Mutating a minibinder against a DinB-like protein

The starting design was an 87-residue helical minibinder, modelled with its third helix lying against a DinB-like domain-containing protein from the Bacteroidota/Chlorobiota group.

Target sequence: MRGSVEGKRMYGLFEDLYDGEPWLGVNMMSNLRKISASQAAARPLENCNTIWEITQHMILWRENVLERLHDKVLMSPEDNYIEKVLDTSSGAWEAVLQELKKSQQDWKAYLENVREEELNKVYGPNNQDYYKHIHGILQHDAYHLGQIILLLKFV

Starting design: SALFRLLISLAKNAKTKAEKRKYVDQLKAEYERNKKEFDRKLKAAEAKAAKAKSAQLEQEVVKLKRKFKKELVYQKYYIKEFLEALQ

The predicted pose of the binder on its target:
Amino acid sequence: MRGSVEGKRMYGLFEDLYDGEPWLGVNMMSNLRKISASQAAARPLENCNTIWEITQHMILWRENVLERLHDKVLMSPEDNYIEKVLDTSSGAWEAVLQELKKSQQDWKAYLENVREEELNKVYGPNNQDYYKHIHGILQHDAYHLGQIILLLKFV
Amino acid sequence: SALFRLLISLAKNAKTKAEKRKYVDQLKAEYERNKKEFDRKLKAAEAKAAKAKSAQLEQEVVKLKRKFKKELVYQKYYIKEFLEALQ
């Protein structure tokens, strides 16, 4: 049997939160696709990240965790993937949204095929199992979606 | 690099501490060579971005730094693990 019951359940949660109907009532793409590059780059709250910075942070963490689930040794970066946004053109913003879409396709492919025993594997560098990483990145998406929605009220 | 990953496999499968120590020395040498190559590539990218005065090229420098730092952290981790195993 391809995949696992738990993997397919998590697939549905990832899909809903991205562009579907999650329990919490909002999704990532319905909010992100309606803003411009200038809105994404704006810093309306001085000591807060921009929507652009948060979106890049989400993408980079999604990629990091997925690499860990393929046994790559990775550490948390010192800048926590909060990188300076220097190119704020509309083309650059569209490229970020395409990177997010690619990360979603990669995660859905993983979750569709992950076997039950793989969920119990321990990622050696931090001694946490694969299941915790997967739920962690789902929680991380929801957390940052909340931040994005708050910031949308100011841009 | 492919060579670094091959040396990891050889060190993992070493049957004696002397053999493992040999591969760890080669890993250290390969790490230093990669570090120098990454620095060279990074300086070239920085120079190109500065000459062009291009935000797009400056953004690519940020991405390149992230890529190189990620690879060096990976390499240092394995060298540390093998050295600890040799104690």

Binder residues A55, Q59, V62 and R66 followed a target loop from D87 back to Y81. Farther along, binder K69 and K70 formed salt bridges with target E78 and E67, while binder V73, Y74, Y77 and Y78 rested against the loop carrying target V73 and M75. All structures and binding effects described here come from computation, not experiment.

The first variant, K69E, was predicted to weaken binding greatly. The lysine had paired with target E78, whereas the glutamate only grazed target K102, and the binder adopted a different pose. Reversing the charge probably turned an attraction into a repulsion.

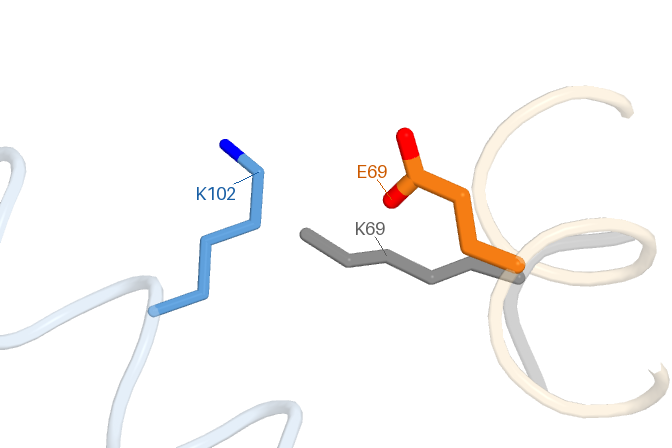
Close-up of K69E near target K102, with the old binder laid onto the new pose, the old side chain in gray, the new one in orange and target residues in blue. Throughout, dashed lines are the polar contacts of just the one model drawn; some don't hold up in repeat predictions, and the text doesn't count them.

E71D left predicted affinity about the same, and the starting design remained the running best. Neither acid made steady contact with the target from this third-helix position. Elsewhere, binder K69 lost its salt bridge and binder Y74 its contact with target V73, suggesting that neither interaction was essential.

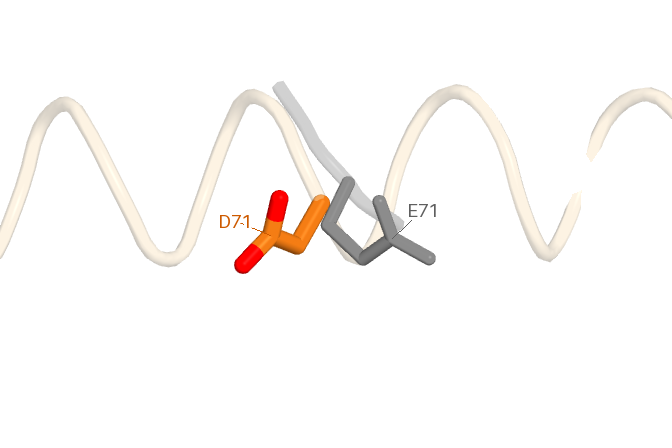
Close-up of E71D, with no target residue near enough to be drawn.

V62S brought a large predicted loss. The valine had packed against target E83, and with serine the binder could not be placed reliably. A charged residue such as glutamate still has a nonpolar stem, which a small, polar serine probably covers less well than valine does.

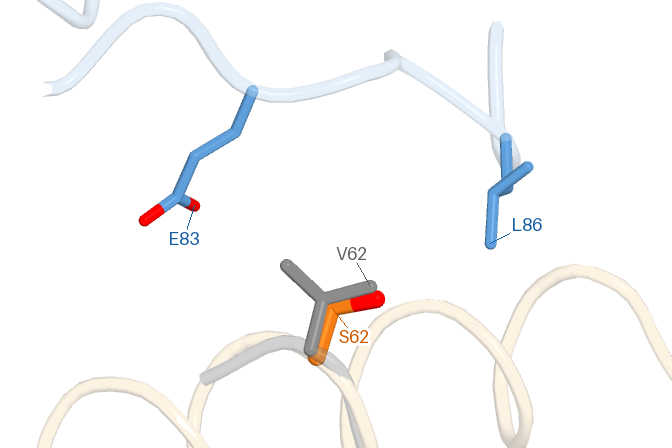
Close-up of V62S with target E83 and L86.

Together, R66N and K70Y were predicted to impair binding severely, and no dependable pose emerged. Binder R66 had lain against target L60, Y81 and E83 and formed a salt bridge with E83. Binder K70 had paired with target E67 and touched target L74. Both positive charges disappeared at once, so this variant could not apportion the loss.

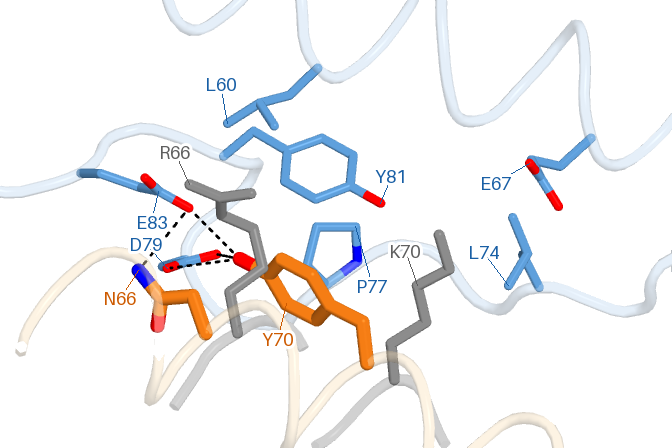
Close-up of R66N and K70Y with target residues including L60, E67, L74, Y81 and E83.

With A55E, predicted affinity decreased sharply. The alanine had sat against target D87 at one end of the interface, and the glutamate variant had no well-defined placement. A longer, negatively charged side chain beside an aspartate probably brought repulsion, and perhaps crowding.

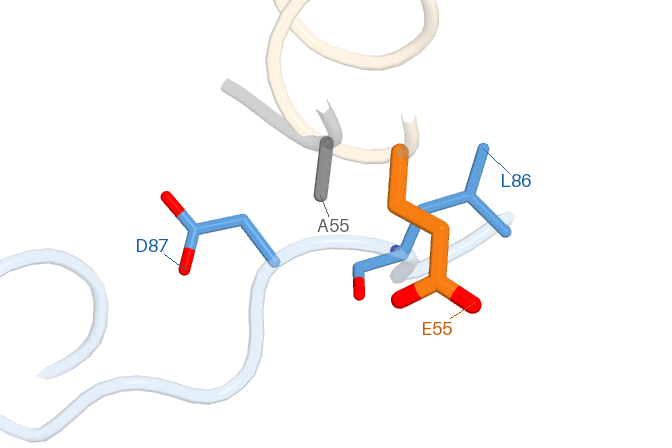
Close-up of A55E with target L86 and D87.

The binder mutation V73A was predicted to strengthen binding, and this variant became the running best. Alanine kept the valine's contact with target M75, and binder Q59 gained packing against target D87. Binder R5, in the first helix, no longer lay near the like-charged target K72. The smaller side chain, which also favors helices more than valine does, may have let the binder settle more comfortably. The K69 salt bridge vanished here too, so the trouble with K69E probably lay more in the added negative charge than in the missing bridge.

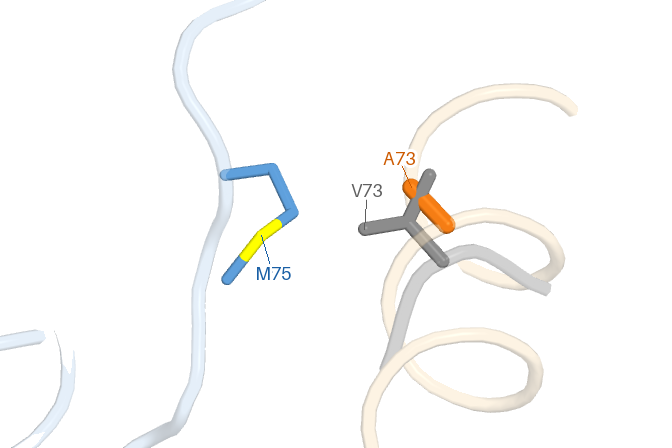
Close-up of the binder's V73A with target M75.

Y74A gave a further predicted gain and was carried forward alongside V73A. Both tyrosine and alanine packed against target V73, so the contacts alone did not explain the difference. The ring was evidently dispensable, and a methyl group may fit more easily against this loop.

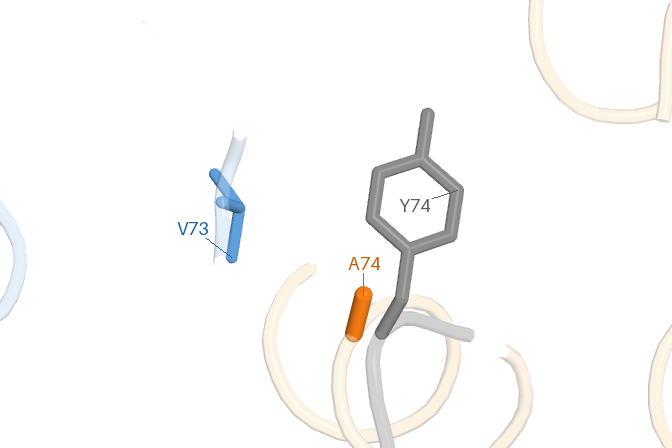
Close-up of Y74A with target V73.

A55P made no appreciable difference to predicted binding and was not kept. Proline touched target D87 as alanine had, and binder Q56 also came to rest on that aspartate. Proline is compact, uncharged and often tolerated near the start of a helix, which may explain why it fared differently from glutamate.

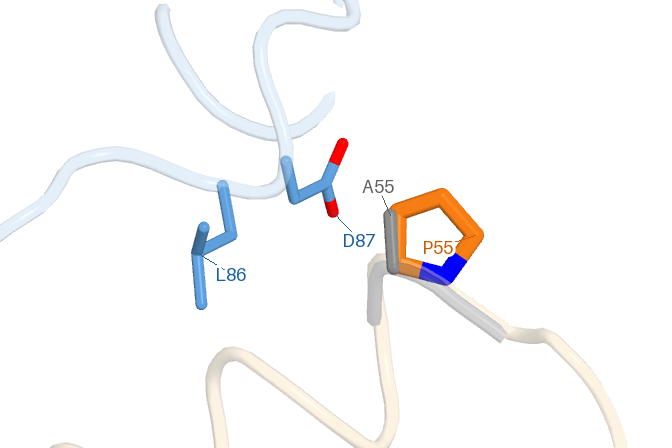
Close-up of A55P with target L86 and D87.

Predicted affinity fell steeply with Q59L. The glutamine had hydrogen-bonded to the backbone of target K84, L86 and D87, besides packing on D87. Leucine is similar in size but has no side-chain donor or acceptor, and the model found no convincing pose without those bonds.

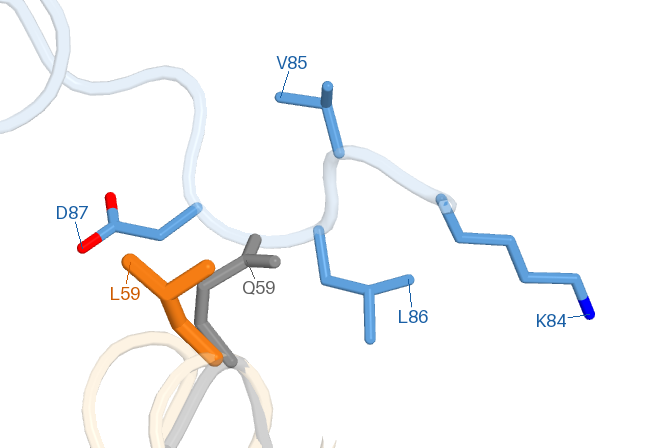
Close-up of Q59L with target K84, V85, L86 and D87, the variant laid onto the earlier design's pose.

Q59F was predicted to weaken binding drastically, again leaving the binder's position uncertain. Phenylalanine offered more nonpolar surface but could not replace the hydrogen bonds either. Both results suggest that the exposed backbone of this target loop needs a polar partner.

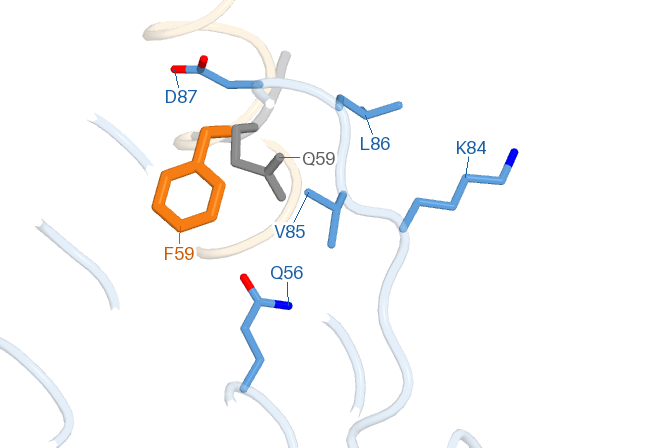
Close-up of Q59F with target Q56 and K84 through D87, the variant laid onto the earlier design's pose.

The pair E58A and Y77W was predicted to improve binding, and both mutations joined the running best. Binder position 58 only brushed target L86, before and after. By this stage binder Y77 lay against target V73, M75 and P125, and tryptophan kept the same partners. Its larger ring may cover this nonpolar patch more fully, while removing the glutamate may have eased repulsion from an acidic stretch of the target. Neither mutation was tried alone, so the gain belongs to the pair.

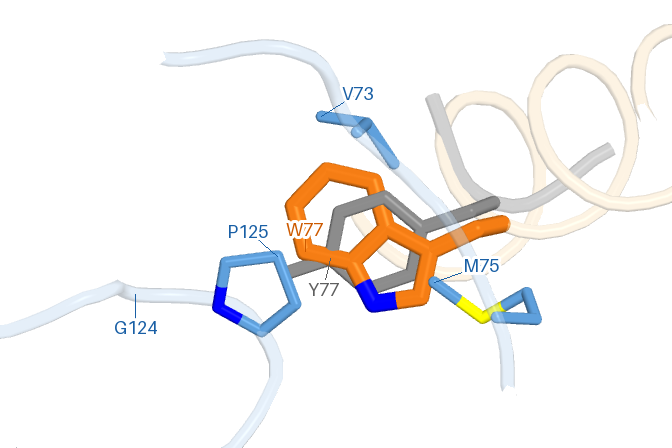
Close-up of Y77W with target V73, M75, G124 and P125.

Combining F38Y with K70L produced a large predicted loss. Position 38, in the binder's second helix, had no steady target contact with either ring. At position 70, leucine gave up the salt bridge to target E67 and the contact with target L74, touching target Y81 instead as the pose shifted. The lost lysine is the likelier cause, although an effect of F38Y on the binder's fold cannot be excluded.

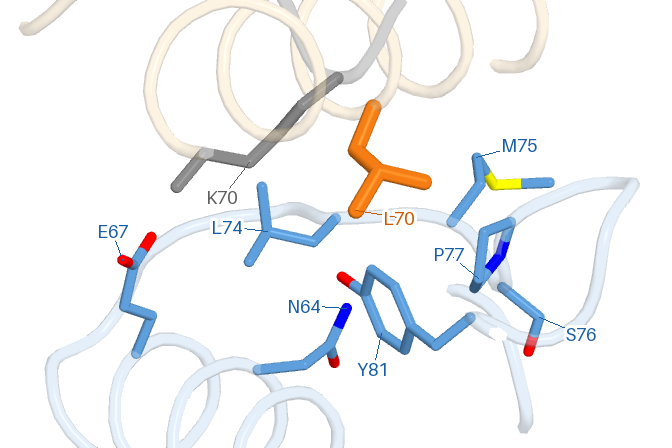
Close-up of K70L with target residues including E67, L74, M75 and Y81.

On its own, R66N was predicted to impair binding heavily, and the complex had no reliable pose. Asparagine is neutral and probably too short to reproduce arginine's packing across target L60, Y81 and E83, let alone its salt bridge. This mutation could therefore have been enough to account for the earlier result with K70Y, whose own effect remained unknown.

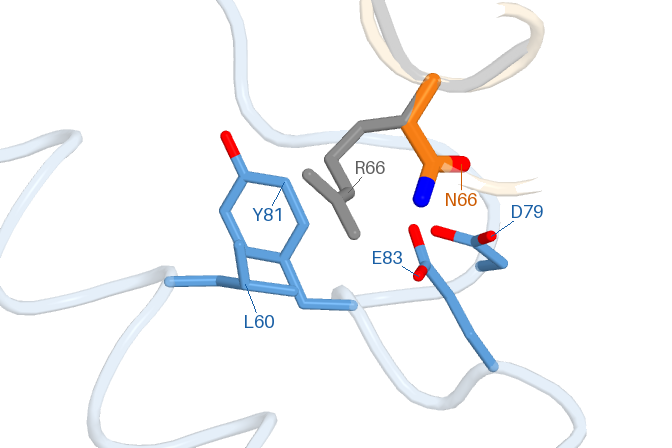
Close-up of R66N with target L60, D79, Y81 and E83, the variant laid onto the earlier design's pose.

A55P, now on the background containing E58A and Y77W, left predicted affinity essentially unchanged and was set aside. Proline retained the contact with target D87, while binder Q56 gained packing on target D87 and binder A58 on target L86. Additional contacts did not amount to a predicted gain.

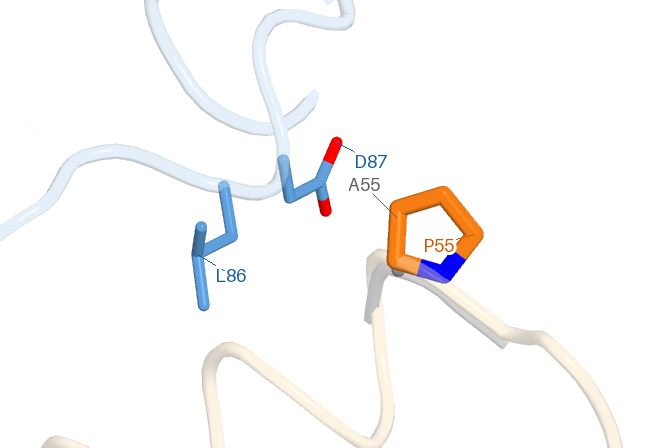
Close-up of A55P with target L86 and D87.

The binder mutation Q56A was about neutral for predicted binding, so the running best stayed as it was. Glutamine and alanine alike only skimmed target D87, suggesting that this side chain at the rim contributed little.

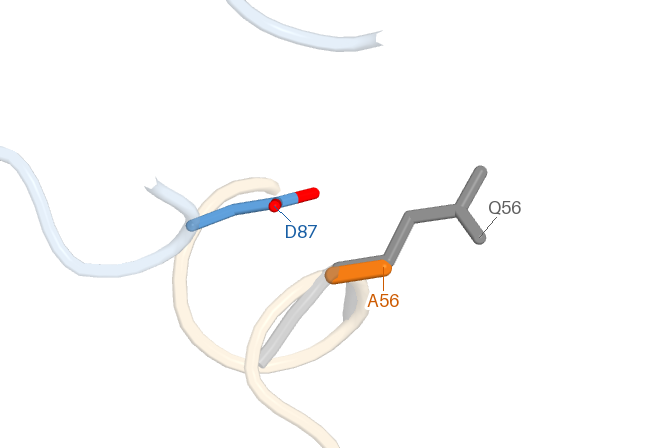
Close-up of the binder's Q56A with target D87.

When A74V and Y78A were made together, predicted affinity decreased greatly. Binder A74 and Y78 had both packed against target V73, and the variant could not be positioned with confidence. Branched valine may have crowded a spot that suited alanine, removing the tyrosine may have uncovered the target's valine, or both.

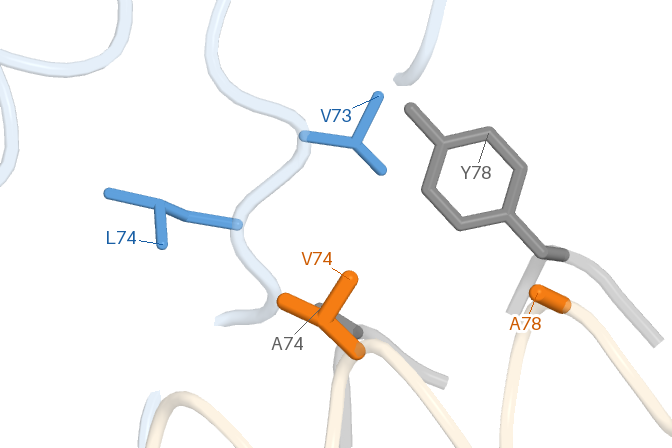
Close-up of A74V and Y78A with target V73 and L74.

W77N was predicted to weaken binding substantially, with no trustworthy pose remaining. Tryptophan had spanned target V73, M75 and P125. Small, polar asparagine is a poor match for those nonpolar side chains, and since tyrosine had also served here, the position appears to need a broad surface such as an aromatic ring.

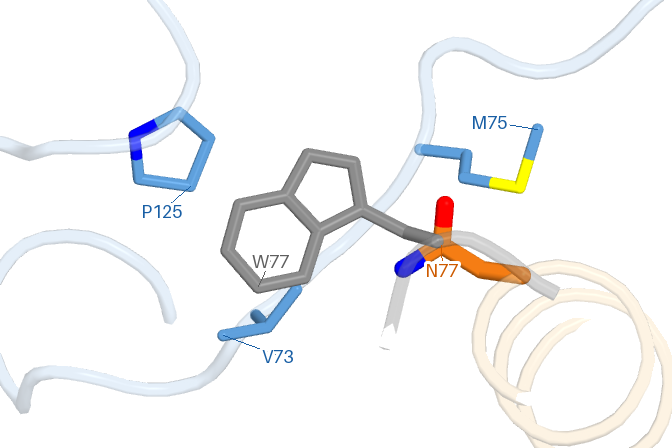
Close-up of W77N with target V73, M75 and P125.

The best design overall carried E58A, V73A, Y74A and Y77W. It had a confidently modelled interface and a large predicted gain in binding over the start.

Final design: SALFRLLISLAKNAKTKAEKRKYVDQLKAEYERNKKEFDRKLKAAEAKAAKAKSAQLAQEVVKLKRKFKKELAAQKWYIKEFLEALQ

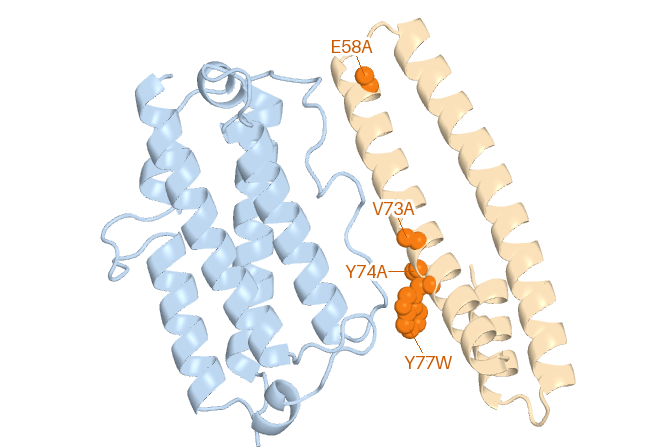
The whole final complex, with the target in pale blue, the binder in pale orange and side chains that differ from the start as orange spheres.

Against this target, the predictions favor a helix with polar anchors along one stretch and close nonpolar packing along the next. The anchors are binder Q59, hydrogen-bonding to the backbone of target K84, L86 and D87, and binder R66, lying across target L60 and Y81 and pairing with E83. Binder K70, opposite target E67, also looks worth keeping, though it was never changed alone. Between the anchors, binder position 62 favors a nonpolar side chain such as valine, and position 55 accepts a compact, uncharged one.

Around target V73, M75 and P125, the predictions favor alanines at binder positions 73 and 74 and an aromatic ring at 77, with Y78 probably best retained. Binder positions 56 and 71 tolerated the changes tried. The predictions argue against glutamate at binder positions 55 and 69, near acidic target residues, against nonpolar replacements for Q59, and against small polar side chains at 62, 66 or 77.